Changing a helical minibinder against a Streptomyces oxidase family protein

A tryptophan is the most distinctive residue at this site, a stretch of beta strands on a pyridoxamine 5'-phosphate oxidase family protein from Streptomyces. The binder is an 88-residue design with three helices. All structures and binding outcomes here come from computed models of the complex, and none is measured.

Target sequence: MFQNDAFRALDRQECMRLLAKVPVGRVVYTRQALPAVLPVNFSLDADASVLLCTSPGSDLVRAIDGVVIAFEADEFDAASRSGWSVVVTGRATEVTDPAEHERLLQSGPSSWMPLRDAVFVRIESEMVTGRELRGTPGAR

Starting binder: SMAKEVKEFFKGLSEKDQKHMLKAFESELHRVELRIEDLEDELENDDDLSDEEREDIEQIIAFLKVIKGEIEEIIKLMREVLEEQANQ

This is the structural model for those sequences.
Amino acid sequence: MFQNDAFRALDRQECMRLLAKVPVGRVVYTRQALPAVLPVNFSLDADASVLLCTSPGSDLVRAIDGVVIAFEADEFDAASRSGWSVVVTGRATEVTDPAEHERLLQSGPSSWMPLRDAVFVRIESEMVTGRELRGTPGAR
Amino acid sequence: SMAKEVKEFFKGLSEKDQKHMLKAFESELHRVELRIEDLEDELENDDDLSDEEREDIEQIIAFLKVIKGEIEEIIKLMREVLEEQANQ
Repeated sequence: MFQNDAFRALDRQECMRLLAKVPVGRVVYTRQALPAVLPVNFSLDADASVLLCTSPGSDLVRAIDGVVIAFEADEFDAASRSGWSVVVTGRATEVTDPAEHERLLQSGPSSWMPLRDAVFVRIESEMVTGRELRGTPGAR
Repeated sequence: SMAKEVKEFFKGLSEKDQKHMLKAFESELHRVELRIEDLEDELENDDDLSDEEREDIEQIIAFLKVIKGEIEEIIKLMREVLEEQANQ
């Protein structure tokens, strides 16, 4: 039919810029035939892949390693009447290379939590979709 | 277009990966539906909302309904691909 111009579809570059603004998103997957949603700390790596940080022994890694999954992040700011939602779809793989793991311990996802034995998962940004609610001109 | 990108990506996946992607988007649809229901319940049941707060919640709901529609379209596209594959 027609679309409201306030709810603009985003291209990949716009989606990646928005993802960089928040430190937490969520993995949406199926566990034992039920929907499961897990909030995770994340960051973007230089190749625009999504890096998740989670606990050792987490059932999450077992459920998603080697699997195509969805990752979602969003933000809404009532004061500026703006918001966005981005979904990254791609294959998730546990980071097992020791050099990469050490690098992520030092400079990975915005880790204000002290996870001594952190486990990292990389989601390739194979398909990225997003929508933005545009705010009032001049808002910050 | 989004529709072309979604179909091209989905067709390139193995059957097992197609099932996982479809389930992931069905789960996200459910999550968005629950967010909408929670906000609609707040509008109905919170007598202390100011007019400005009510308008803000209504705008969030309107945005989430657009997100819901986009997810529904993506799911529809994936199901169309699966039906085409089943008819070969």

Each trial is compared with the parent sequence, meaning the best design up to that point. Changes are always in the binder.

1. Arg31→Thr seems to diminish predicted affinity sharply. In the parent, this helix 2 arginine forms salt bridges with the target's Glu72 and Asp74 and lies against Val37 and the like-charged Arg26. With threonine, the binder cannot be placed confidently. A short, neutral side chain probably cannot reach or pair with those acids.

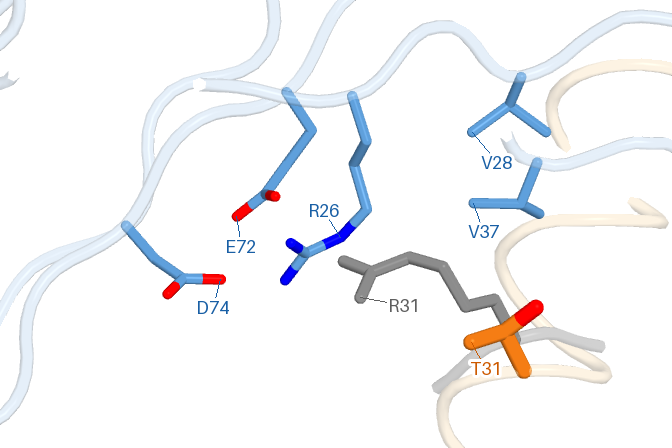
Arg31→Thr near target Arg26, Glu72 and Asp74, with the old side chain gray, the new one orange and target residues blue. Dashes in these pictures mark polar contacts in a single prediction; the text follows the consensus of the predictions, so the two can differ.

2. The variant with His20→Asn, Phe25→Tyr and Gln59→Glu, modelled in complex with the target, is seemingly a stronger binder. On helix 2, Asn20 keeps the histidine's contact with target Val67, while Tyr25 still rests on target Thr89 and adds a hydrogen bond to it. On helix 3, residue 59 shifts from target Leu133 to Arg81, whose positive charge should suit a glutamate. Any of these could contribute, and all three carry forward into the new parent sequence.

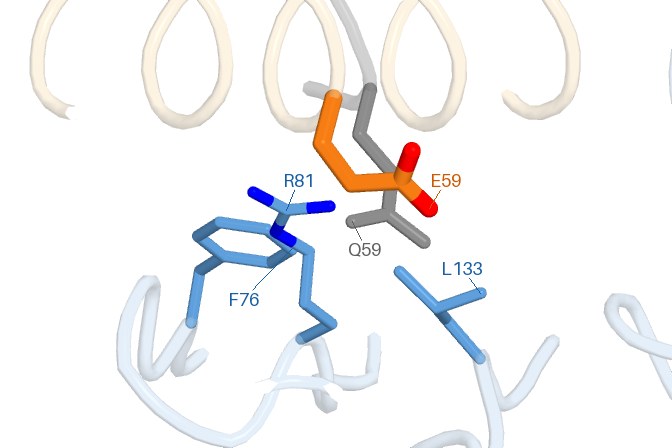
Gln59→Glu with target Phe76, Arg81 and Leu133.

3. Arg35→Glu makes predicted binding much weaker. Arg35, a helical turn beyond Arg31, forms a salt bridge with target Asp74, whereas the glutamate finds no lasting contact. The likely cost is that an attractive pair becomes two acids that repel.

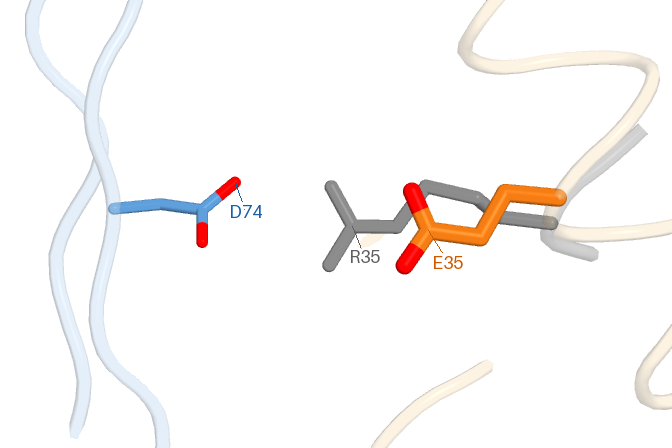
Arg35→Glu with target Asp74.

4. The Ile60→Thr variant is predicted to bind far less tightly than the parent sequence. Ile60, on helix 3, sits against target Phe76, and the variant has no reliable placement. Threonine keeps the branched shape but is smaller and polar, presumably a poor partner for an aromatic ring.

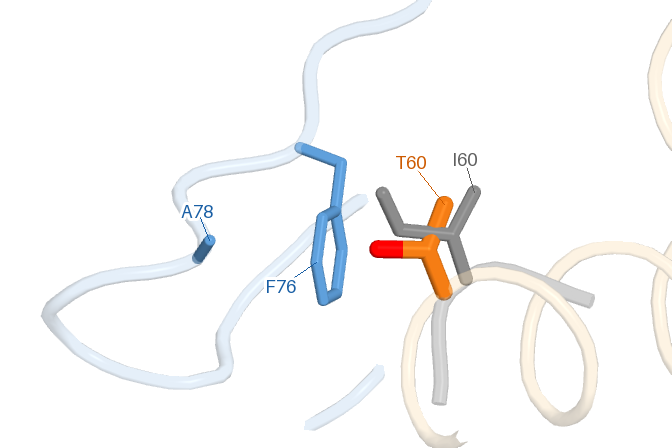
Ile60→Thr with target Phe76 and Ala78.

5. Ile74→His seems to cut predicted affinity severely. This helix 3 isoleucine only grazes target Thr129, yet histidine leaves the binding mode uncertain. So slight a contact doesn't explain the loss, though a polar ring might disturb packing between the binder's own helices.

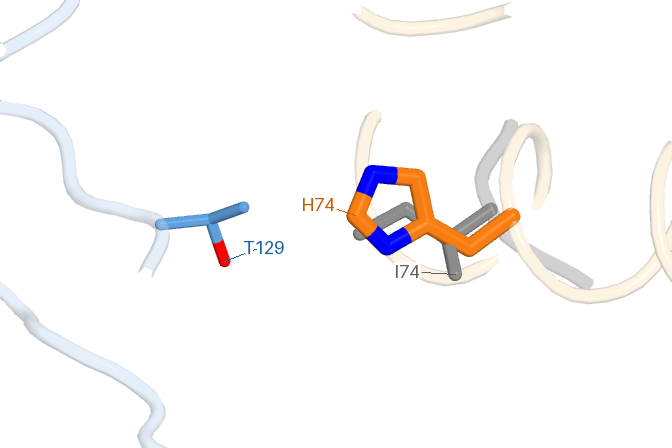
Ile74→His with target Thr129.

6. Modelled with the target, the Phe63→Thr variant looks like a much weaker binder. The parent's ring projects from helix 3 into a patch formed by target Phe7, Phe76, Gly83, Trp84 and Leu133. With threonine, no dependable complex emerges, probably because so small a side chain leaves this largely nonpolar surface uncovered.

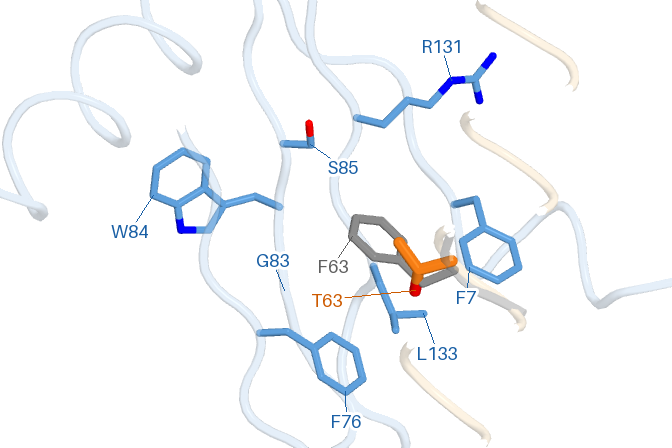
Phe63→Thr, overlaid on the earlier design's pose, with target Phe7, Phe76, Trp84 and Leu133.

7. Phe9→Asp, Tyr25→Phe and Glu55→Ala together make computed binding far weaker. In the parent, Phe9 on helix 1 covers target Thr89, Glu126 and Met127, Tyr25 hydrogen-bonds to Thr89, and Glu55 on helix 3 brushes target Arg81. The variant's position is unresolved. It swaps a ring for an acid, drops a hydroxyl and removes a charge, and their effects cannot be separated.

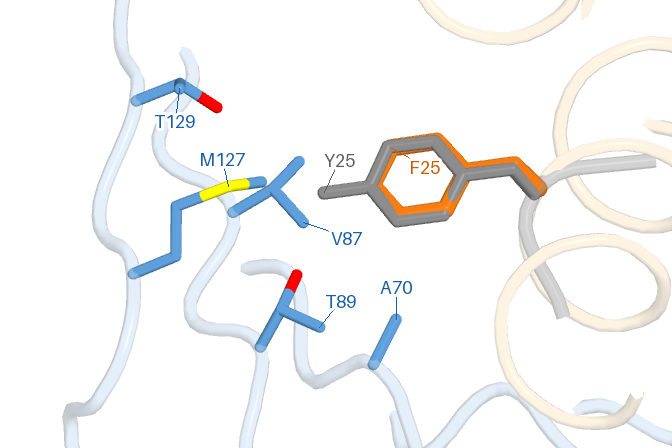
Tyr25→Phe, overlaid on the earlier design's pose, with target Val87, Thr89 and Met127.

8. The modelled complex with Val6→Leu holds together much less tightly than the parent's. Val6, on helix 1, touches target Met127, and the leucine variant gives no trustworthy arrangement. Both residues are hydrophobic, so shape is the likely issue: leucine reaches farther and may crowd the methionine.

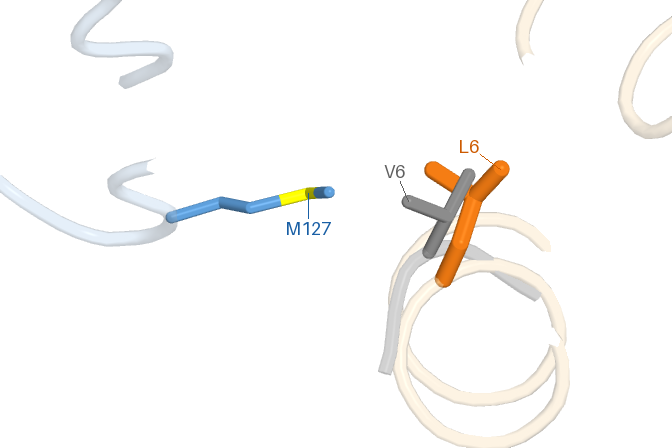
Val6→Leu with target Met127.

9. Asn20→Arg appears to lower predicted affinity greatly. Asn20 lies against target Val67, while with arginine the docking becomes uncertain. Histidine and asparagine both fit here, which suggests that a long, positively charged side chain is the difficulty, perhaps because target Arg91 is nearby.

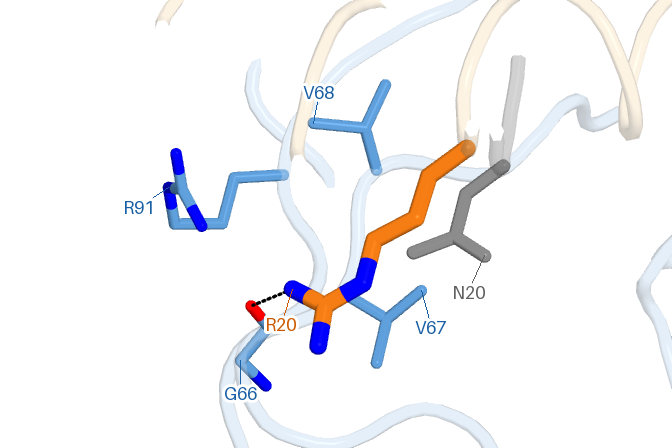
Asn20→Arg with target Val67, Val68 and Arg91.

10. The Phe9→Glu variant, in the model, is seemingly a far poorer binder. The ring that lay on target Thr89, Glu126 and Met127 is gone, and no convincing complex remains. Losing nonpolar contact and bringing an acid close to Glu126 could both hurt. This also suggests that Phe9→Asp alone might have been enough to account for trial 7.

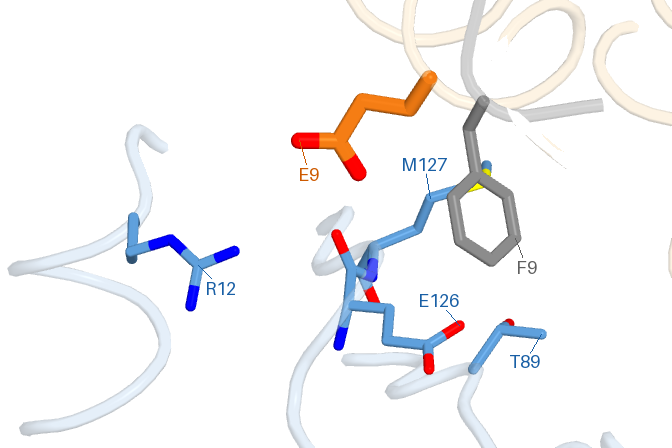
Phe9→Glu with target Thr89, Glu126 and Met127.

11. Asp17→Glu, Asp56→Glu and Lys65→Phe make expected binding much weaker. In the parent, Asp17 on helix 2 touches target Val68 and pairs with Arg91. On helix 3, Asp56 touches target Ala78 and forms salt bridges with Arg81 and Arg140, while Lys65 has no consistent target contact. The variant cannot be positioned with confidence. Longer acids may misalign the salt bridges, but the new phenylalanine could also be responsible.

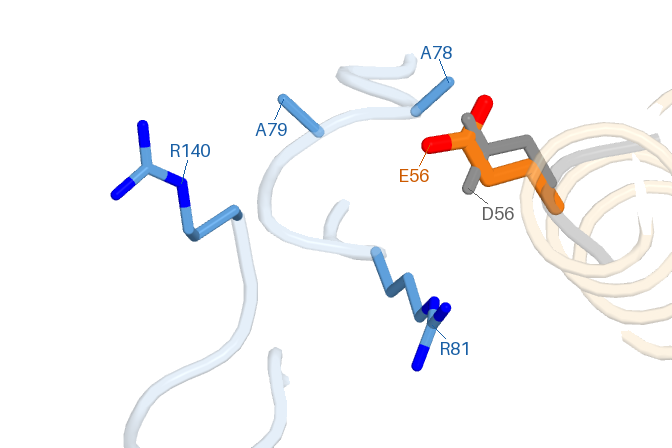
Asp56→Glu with target Ala78, Arg81 and Arg140.

12. With Glu5→Tyr, Phe9→Tyr and Met21→Val, the complex is predicted to be far less tight than the parent's. All three original residues meet target Met127, Glu5 only lightly, and Phe9 and Met21 also share Thr89. No reliable binding mode survives. Added bulk on helix 1 and a shorter side chain on helix 2 may spoil this cluster, though no single change can be blamed.

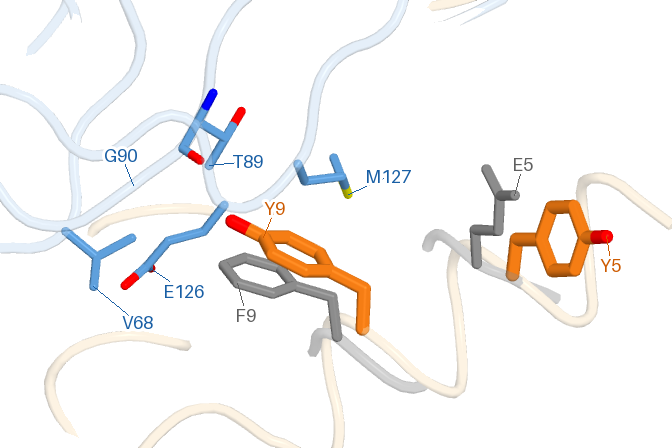
Phe9→Tyr and Glu5→Tyr, overlaid on the earlier design's pose, with target Thr89, Glu126 and Met127.

13. Glu5→Ser seems to reduce predicted affinity by a wide margin. The glutamate just skims target Met127, and serine makes no persistent contact. That small difference doesn't account for the result. Serine favors helices less than glutamate does, so an effect on helix 1 is possible.

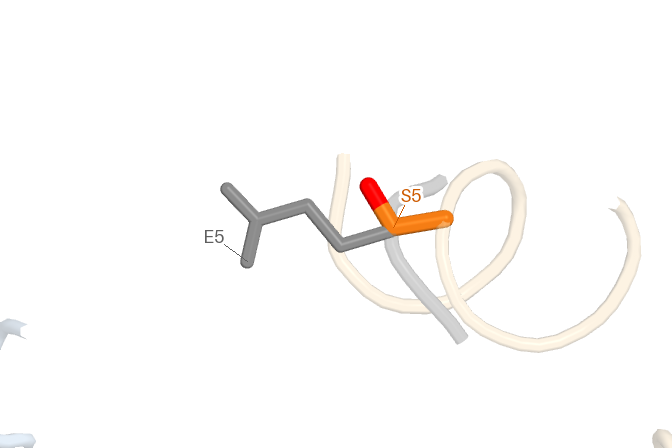
Glu5→Ser, with no target residue close enough to be drawn.

14. The modelled Ile67→Gln variant is apparently a much weaker binder. Ile67, a turn beyond Phe63, lies against target Ser85 and Arg131, and glutamine leaves the placement in doubt. Those neighbors are polar, but arginine has a hydrocarbon stem, which a compact nonpolar side chain may suit better than a flexible amide.

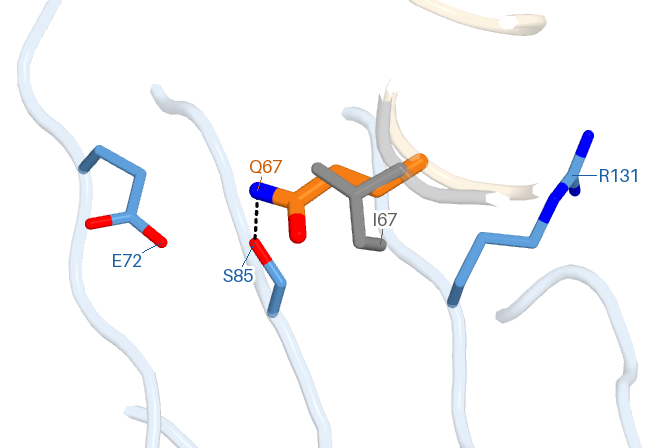
Ile67→Gln with target Glu72, Ser85 and Arg131.

15. Tyr25→Phe, Arg31→Gln and Asp56→Arg make predicted binding far weaker. The variant, which finds no secure position, gives up the hydroxyl that bonds to target Thr89 and the charge that pairs with Glu72. It also puts an arginine where Asp56 paired with target Arg81 and Arg140. Each is a plausible cost, and the Arg31 change agrees with trial 1, but none is isolated here.

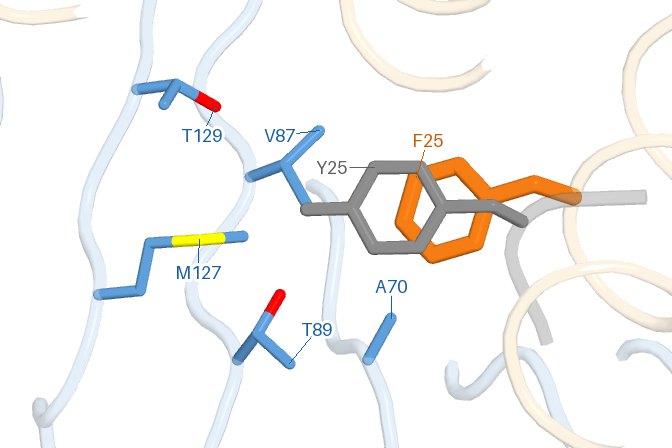
Tyr25→Phe with target Val87, Thr89 and Met127.

16. The Phe9→Pro complex is computed to be much less tight than the parent's. Once more the ring on target Thr89, Glu126 and Met127 is removed, and the model cannot settle on an arrangement. Proline may also distort helix 1, but since glutamate fares badly too, the missing ring is the simpler shared explanation.

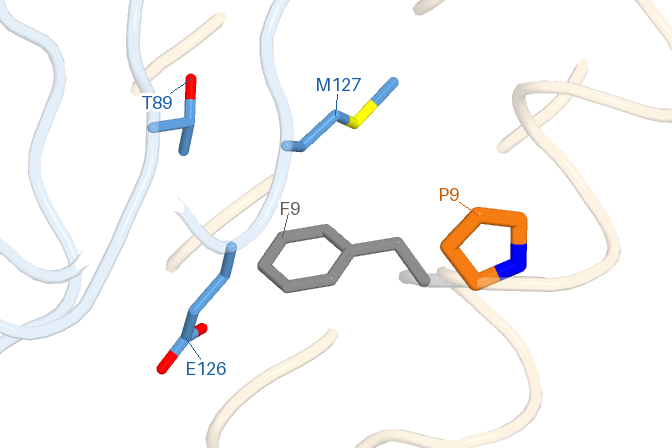
Phe9→Pro with target Thr89, Glu126 and Met127.

17. Phe63→Val seems to diminish predicted affinity heavily. Where phenylalanine spanned target Phe7, Phe76, Gly83, Trp84 and Leu133, valine yields no credible complex. Taken with the threonine result, this implies that being hydrophobic is not enough and that the patch needs a large side chain.

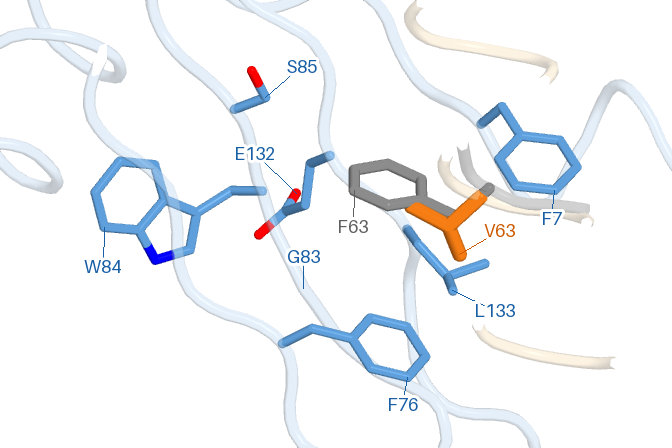
Phe63→Val, overlaid on the earlier design's pose, with target Phe7, Phe76, Trp84 and Leu133.

18. The Asp17→Ser variant, modelled with the target, looks like a far weaker binder. Asp17 rests on target Val68 and forms a salt bridge with Arg91, whereas with serine the binder's location is uncertain. The lost charge pair is the likely cause. Glutamate keeps the charge, but it appeared only alongside other changes, so the length requirement remains open.

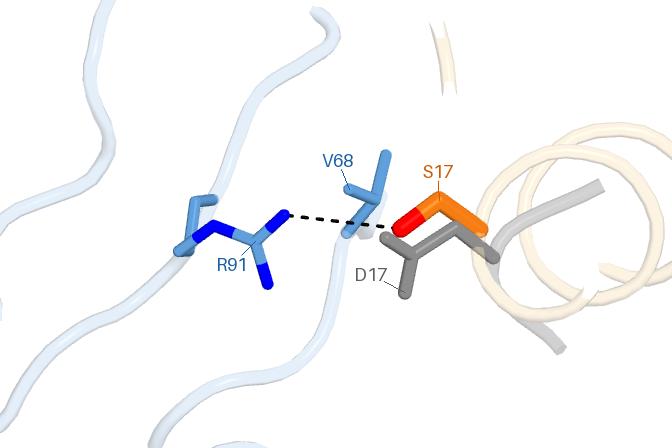
Asp17→Ser with target Val68 and Arg91.

19. Val81→Ile makes predicted binding stronger. Neither side chain, late in the binder's helix 3, has a stable contact with the target. Elsewhere, Phe9 gains target Val68, and Phe63 gains target Ser85 while losing Phe76. The effect is probably indirect, with the extra carbon perhaps adjusting how the helices pack. The change is kept.

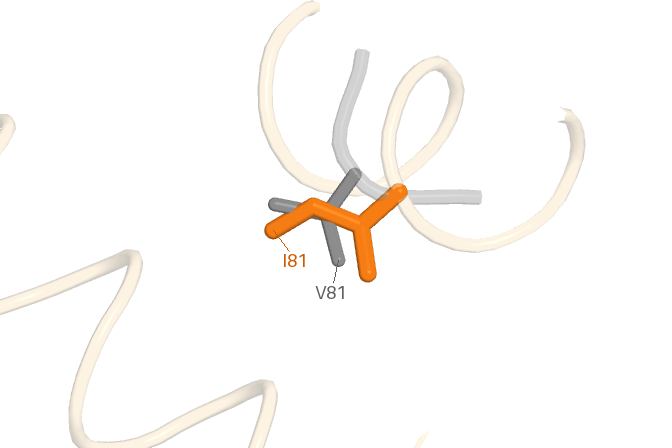
Val81→Ile, with no target residue close enough to be drawn.

The best design overall comes from trial 19 and carries His20→Asn, Phe25→Tyr, Gln59→Glu and Val81→Ile. Its interface is modelled confidently, and it is predicted to bind far better than the starting design.

Final binder: SMAKEVKEFFKGLSEKDQKNMLKAYESELHRVELRIEDLEDELENDDDLSDEEREDIEEIIAFLKVIKGEIEEIIKLMREILEEQANQ

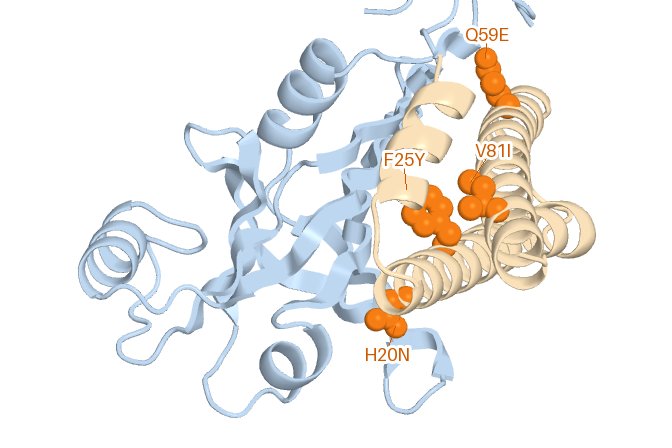
The whole final complex, with the target pale blue, the binder pale orange and side chains that differ from the start as orange spheres.

For this target, the predictions favor two aromatic anchors on the binder: Phe63 against target Phe7, Trp84 and Leu133, and Phe9 against target Thr89, Glu126 and Met127. Around them they favor closely fitting nonpolar residues, with Val6 on target Met127, Ile60 on Phe76 and Ile67 on Ser85 and Arg131. Isoleucine is also preferred at binder positions 74 and 81, despite little or no target contact, and glutamate over serine at position 5.

The models also favor matched charges: binder Arg31 and Arg35 facing target Glu72 and Asp74, and binder Asp17 facing target Arg91. Acids at binder positions 55, 56 and 59 near target Arg81, Tyr25 bonded to target Thr89, and Asn20 belong to the best design, though their separate contributions are unknown. The predictions argue against shrinking the aromatic anchors, making the isoleucines polar, removing or reversing the paired charges, and placing leucine at position 6 or arginine at position 20.